Target, PTS ascorbate transporter subunit IIB from an Actinomycetes bacterium: MRIYCVCGAGIGTSVILARNAQKVLSELGIAADVTAVAMANLGQLPAAQLILATKDVAEDLILTNSEIVVLKSALDLPELKNALTAALS

Starting antibody Fv, numbered sequentially along each chain: VH: EVKLVESGGGLVKPGGSLKLSCAASGFSLSINHMSWIRQTPEKRLEWVATILAFSGKTYYPDSVKGRFTISKDNARNTLYLQMSSLRSGDTALYYCTRDLDYDTPERVWGQGTTVTVSS VL: DVLMTQTPLSLPVSLGDQASISCRSSQSLLTKIGVNVLEWYLQKPGQSPKLLIYKASNRLSGVPDRFSGSGSGTDFTLKISRVEAEDLGVYYCFQDLDNRATFGSGTKLEIK

All structures and binding changes here are computed predictions, not measurements.

## Mutant 1

Problem: How do heavy-chain His33 to Ala and Leu100 to Lys affect the bound state?

Solution: It is predicted to be greatly destabilised. His33 originally hydrogen-bonds to the target's Asn65 backbone and touches Glu67, while Leu100 meets Ala47. The mutant has no reliable modelled placement, so neither replacement can be singled out.

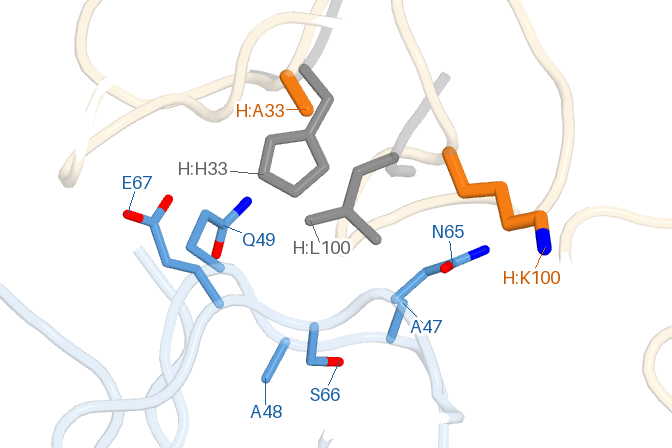
Heavy-chain His33 to Ala and Leu100 to Lys near target Ala47, Asn65 and Glu67, with old side chains gray, new ones orange and target residues blue. Throughout, dashed lines are the polar contacts of just the one model drawn; the text goes by what most predictions agree on, which may be fewer bonds.

## Mutant 2

Problem: In your opinion, does light-chain Asp96 to His push affinity up or down?

Solution: Up, the prediction says. In CDR-L3, Asp96 hydrogen-bonds to target Asn65 through both backbone and side chain, whereas histidine only grazes it. The contacts do not explain the gain, but His96 is carried forward.

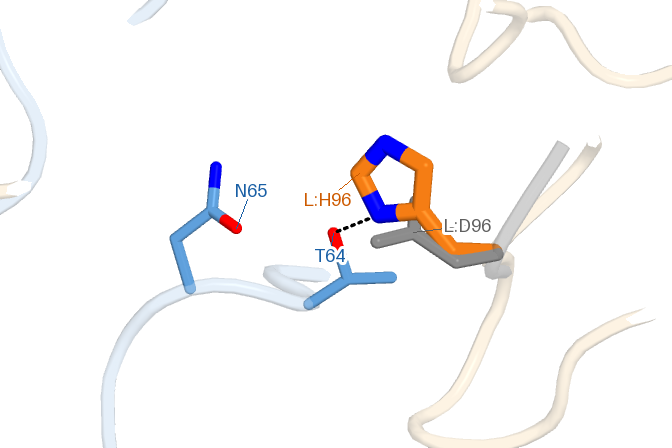
Light-chain Asp96 to His beside target Thr64 and Asn65.

## Mutant 3

Problem: What consequence does heavy-chain Leu52 to Tyr have for binding?

Solution: Predicted binding becomes weaker. Tyrosine keeps this CDR-H2 position's contact with target Glu67 and adds a hydrogen bond to the Asn65 backbone. However, heavy-chain Asp103 loses its salt bridge to target Arg2, suggesting that the larger ring shifts the fit.

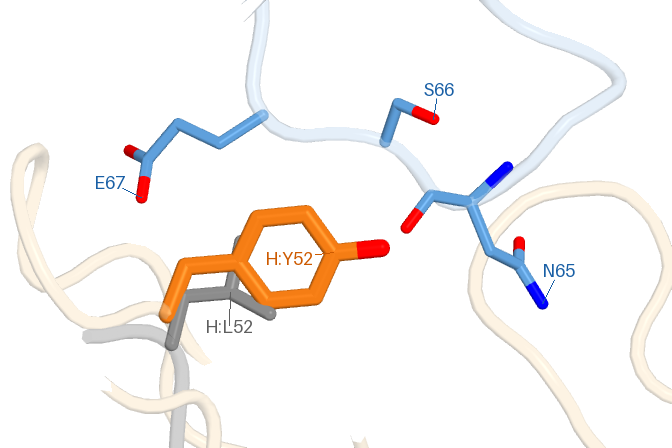
Heavy-chain Leu52 to Tyr beside target Asn65 and Glu67.

## Mutant 4

Problem: Are heavy-chain Leu100 to His and light-chain Leu97 to Tyr bad news for binding?

Solution: Yes, predicted binding suffers. Leu100 now rests against target Asn65, and histidine adds hydrogen bonds there. Tyr97 reaches target Ile62, where leucine had no steady contact. Light-chain Lys55 loses its bond to the target's Leu45 backbone, which may offset these gains.

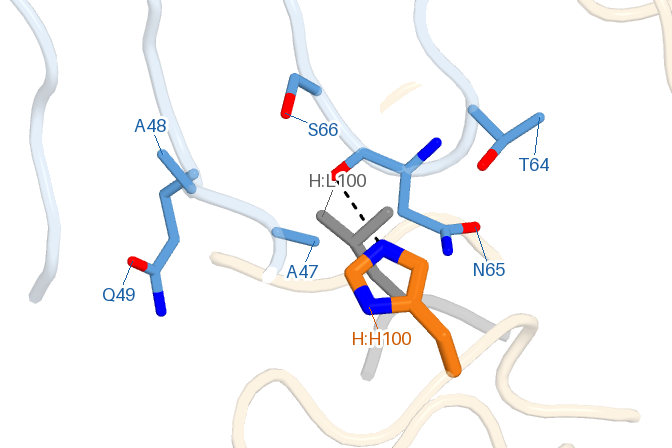
Heavy-chain Leu100 to His near target Ala47 and Asn65.

## Mutant 5

Problem: How would you characterise the impact of heavy-chain Leu100 to Phe and Asp101 to Ser on the bound state?

Solution: The modelled complex is destabilised. Position 100 trades target Asn65 for Ala47, and position 101, previously without steady contact, just brushes Gln49. The salt bridge to target Arg2 and heavy-chain Ala53's backbone bond to target Glu67 disappear, so the altered CDR-H3 may sit less well.

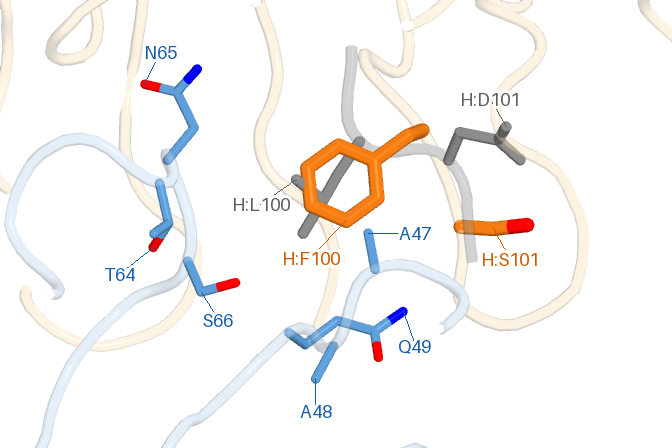
Heavy-chain Leu100 to Phe and Asp101 to Ser near target Ala47, Gln49 and Asn65.

## Mutant 6

Problem: Which way do heavy-chain Phe54 to His and light-chain His96 to Asn move affinity?

Solution: Sharply down, as computed. His54 keeps phenylalanine's contacts with target Gln49, Leu50, Glu67 and Leu88, but a polar ring plausibly suits those leucines less, and heavy-chain Ala53 loses its backbone bond. Position 96 moves from grazing target Asn65 to touching Thr64. Either replacement could be responsible.

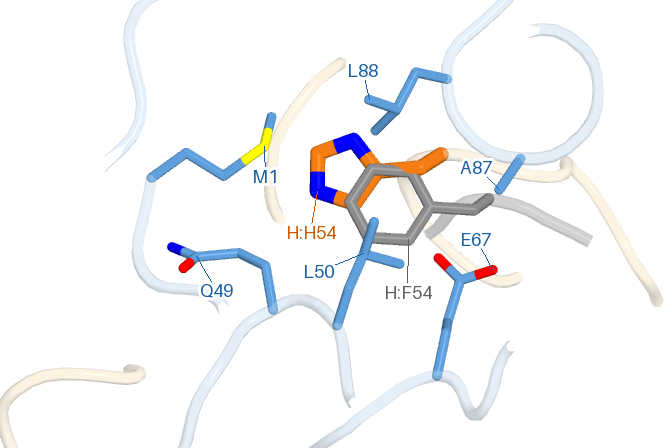
Heavy-chain Phe54 to His among target Gln49, Leu50, Glu67 and Leu88.

## Mutant 7

Problem: What do heavy-chain Leu100 to His and Pro105 to Glu do to binding?

Solution: Binding is predicted to become stronger. His100 adds a hydrogen bond to target Asn65, which leucine cannot offer, and Glu105 skims target Pro46, where proline had no steady contact. Heavy-chain His33 and Tyr102 also close around Asn65, with Tyr102 bonding to its backbone. His100 also appeared in mutant 4, so credit belongs to the pair, and both are kept.

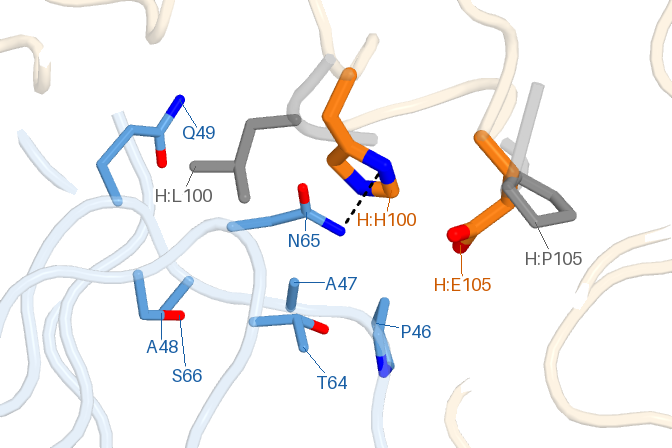
Heavy-chain Leu100 to His and Pro105 to Glu near target Pro46, Ala47 and Asn65.

## Mutant 8

Problem: Are light-chain Val37 to Met and Leu97 to Tyr bad news for binding?

Solution: No, good news: predicted binding rises. Position 37 shifts from target Thr64 to Leu63, and Tyr97 settles against Ile62, which leucine only grazed. Light-chain Asp98 also meets Ile62, while the His96 and Asn99 backbones bond to target Thr64. Larger side chains probably cover this hydrophobic stretch better. Both join the best design so far.

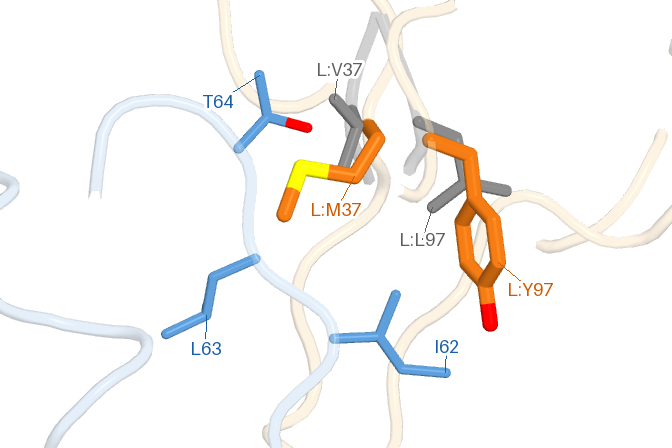
Light-chain Val37 to Met and Leu97 to Tyr beside target Ile62, Leu63 and Thr64.

## Mutant 9

Problem: What is the impact of heavy-chain Ile31 to Thr and Tyr102 to Leu on the bound state?

Solution: It is strongly destabilised in the prediction. Position 31 stays marginal to target Met1 and Gln49. Leu102 keeps the backbone bond to target Arg2 and the contacts from Ala47 to Gln49, but loses Asn65 entirely. That loss is a likely contributor, though the replacements are not separated.

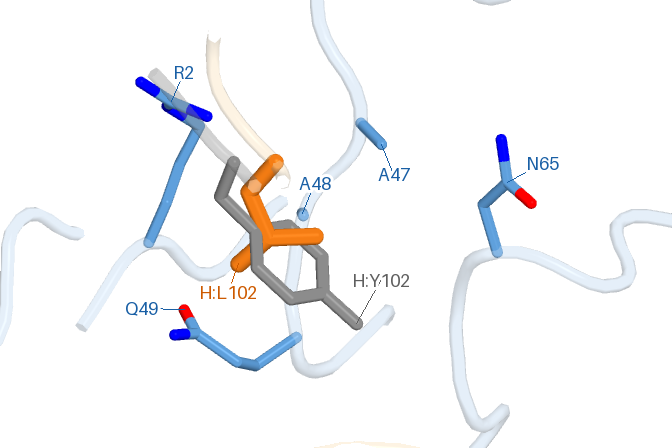
Heavy-chain Tyr102 to Leu near target Arg2, Gln49 and Asn65.

## Mutant 10

Problem: Would you expect light-chain Ile33 to Gly and Val35 to Glu to raise or lower affinity?

Solution: Predicted affinity goes down. Ile33 in CDR-L1 covers target Met39, Leu42, Gly43 and Leu63, whereas glycine offers only a backbone bond to Gly43. Glu35 touches Gly43 as valine does, and the salt bridge to target Arg2 goes. Lost hydrophobic contact may be the main cost.

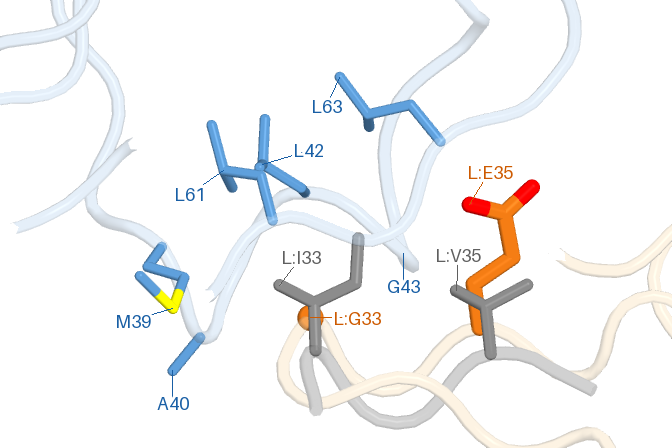
Light-chain Ile33 to Gly and Val35 to Glu near target Met39, Leu42, Gly43 and Leu63.

## Mutant 11

Problem: What consequence do heavy-chain Ile31 to Val and light-chain Asn99 to Tyr have for binding?

Solution: Essentially none is predicted. Position 31 remains peripheral. Tyr99 exchanges asparagine's backbone bond to target Thr64 for packing there and a bond to the Ser66 backbone. The salt bridge to target Arg2 is lost, but gains and losses seem to balance. Neither replacement is kept.

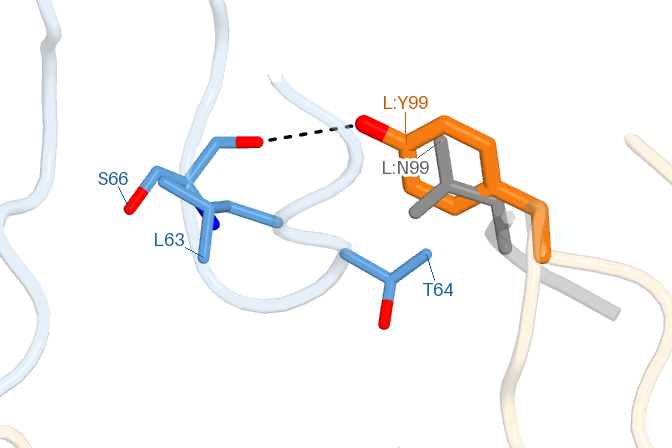
Light-chain Asn99 to Tyr beside target Thr64 and Ser66.

## Mutant 12

Problem: Is light-chain Lys55 to Arg bad news for binding?

Solution: No, the prediction is about neutral. In CDR-L2, both side chains hydrogen-bond to the backbone of target Gly43 and Leu45, so either long, positively charged donor seems to serve. Lysine stays.

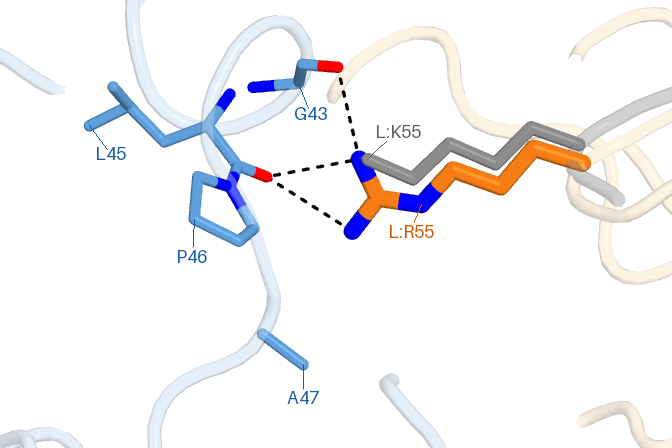
Light-chain Lys55 to Arg beside target Gly43 and Leu45.

## Mutant 13

Problem: How do heavy-chain Leu52 to Arg and Tyr102 to Gln affect the bound state?

Solution: The computed complex is greatly destabilised. Arg52 keeps target Glu67 and adds a bond to the Thr64 backbone. Gln102 bonds to target Arg2 and Gln49 but gives up tyrosine's packing and its Asn65 bond, and heavy-chain His100 loses its Asn65 bond too. The new polar contacts apparently cannot compensate.

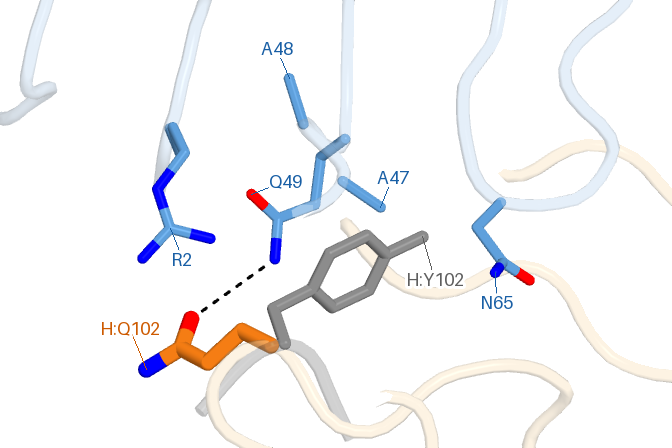
Heavy-chain Tyr102 to Gln near target Arg2, Gln49 and Asn65.

## Mutant 14

Problem: Do heavy-chain Leu52 to Asp and light-chain Ile33 to Arg push affinity up or down?

Solution: Far down, by prediction, and no dependable binding arrangement emerges. Aspartate would put a negative charge where leucine meets target Glu67, and arginine a positive one where isoleucine covers target Met39, Leu42 and Leu63. Either mismatch could contribute.

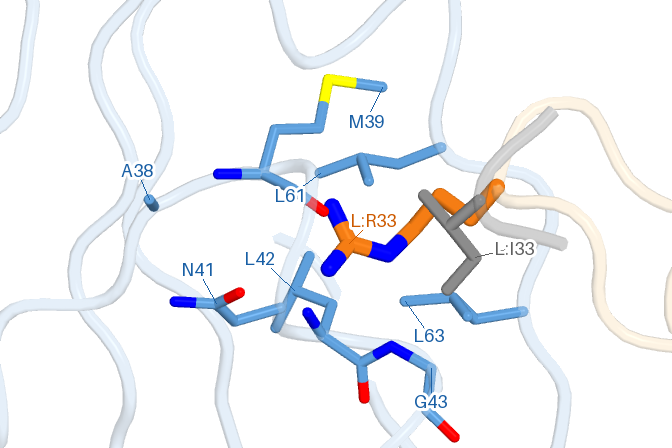
Light-chain Ile33 to Arg, overlaid on the earlier design's pose, near target Met39, Leu42 and Leu63.

## Mutant 15

Problem: What does heavy-chain Asp99 to Thr do to binding?

Solution: Predicted binding becomes much weaker. Asp99 only brushes target Asn65, and threonine makes no steady contact, which hardly explains so large a drop. Light-chain Asn99 loses its bond to target Thr64, so the aspartate may help organise the surrounding loops.

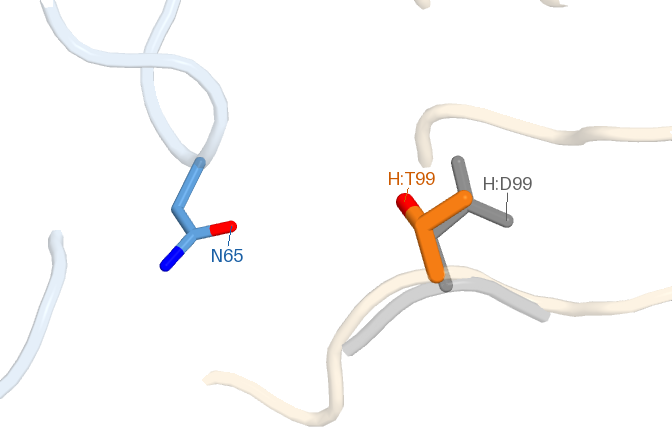
Heavy-chain Asp99 to Thr near target Asn65.

## Mutant 16

Problem: Are light-chain His96 to Arg and Tyr97 to Leu bad news for binding?

Solution: Yes, binding is expected to suffer. Arg96 bonds to target Asn65 but abandons histidine's contacts with Thr64. Leu97 and light-chain Asp98 both let go of target Ile62, and the salt bridge to Arg2 disappears. CDR-L3 seems to lose much of its hold.

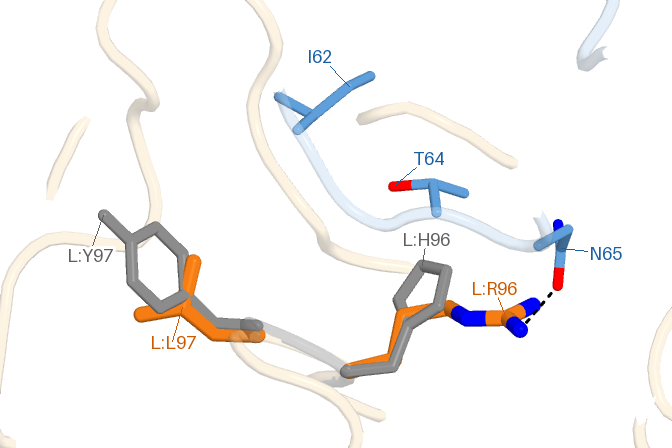
Light-chain His96 to Arg and Tyr97 to Leu near target Ile62, Thr64 and Asn65.

## Mutant 17

Problem: How would you characterise the impact of heavy-chain Tyr102 to Phe on the bound state?

Solution: It is predicted to be severely destabilised. Phenylalanine keeps the ring's packing and the backbone bond to target Arg2, but lacks the hydroxyl that bonds to the Asn65 backbone. Light-chain Asn99 also loses its bond to target Thr64. This lone replacement suggests that the hydroxyl is an anchor, consistent with mutants 9 and 13.

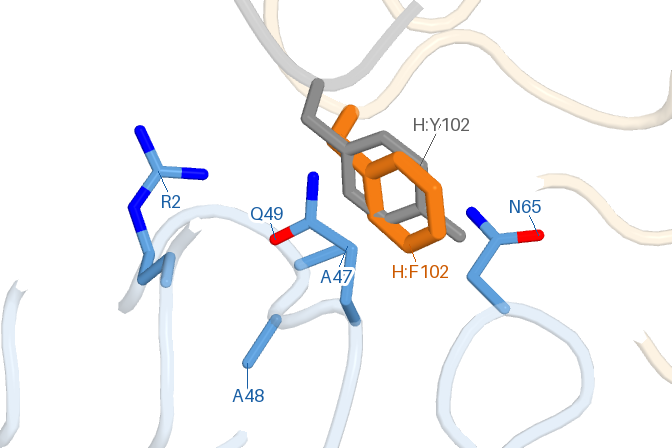
Heavy-chain Tyr102 to Phe near target Arg2, Gln49 and Asn65.

## Mutant 18

Problem: In your opinion, which way does heavy-chain Ser55 to Asn push affinity?

Solution: Down, as modelled. Asparagine keeps both of serine's hydrogen bonds to target Glu67 and adds packing, but heavy-chain His33, Leu52 and Ala53 lose their contacts with that glutamate. The larger side chain probably crowds its neighbours out.

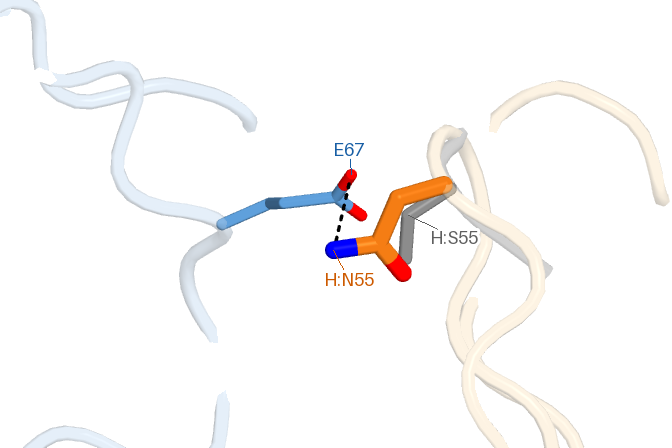
Heavy-chain Ser55 to Asn beside target Glu67.

## What this target wants

The best design overall is mutant 8, predicted to bind far better than the start. It carries heavy-chain Leu100 to His and Pro105 to Glu, with light-chain Val37 to Met, Asp96 to His and Leu97 to Tyr.

Final sequence: VH: EVKLVESGGGLVKPGGSLKLSCAASGFSLSINHMSWIRQTPEKRLEWVATILAFSGKTYYPDSVKGRFTISKDNARNTLYLQMSSLRSGDTALYYCTRDHDYDTEERVWGQGTTVTVSS VL: DVLMTQTPLSLPVSLGDQASISCRSSQSLLTKIGVNMLEWYLQKPGQSPKLLIYKASNRLSGVPDRFSGSGSGTDFTLKISRVEAEDLGVYYCFQHYDNRATFGSGTKLEIK

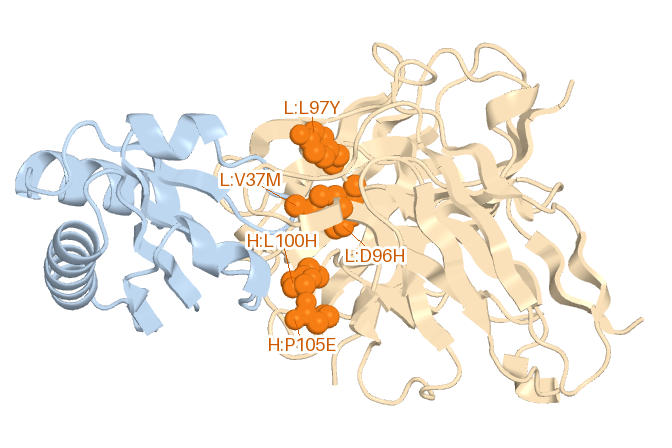
The final complex, with the target pale blue, the binder pale orange and side chains that differ from the start as orange spheres.

On the heavy chain, the predictions favor Tyr102 with its hydroxyl, and His100 paired with Glu105, to hold target Asn65. Asp99 matters despite its scant contact. They favor Leu52 and a small Ser55 around target Glu67, and Phe54 against target Leu50 and Leu88. Asp103 pairs with target Arg2, though one mutant loses this bridge without net cost.

On the light chain, they favor hydrophobic Ile33 and Met37 over the target's Met39, Leu42 and Leu63 patch, Tyr97 against target Ile62, and His96 at target Thr64. Lysine or arginine at position 55 serves the target's Gly43 and Leu45 backbone, while Lys32, never varied, pairs with target Asp60.

The predictions argue against stripping hydrophobic contacts, putting charges into them, or enlarging the side chains around target Glu67. An extra hydrogen bond is no guarantee of a predicted gain when neighbouring contacts give way.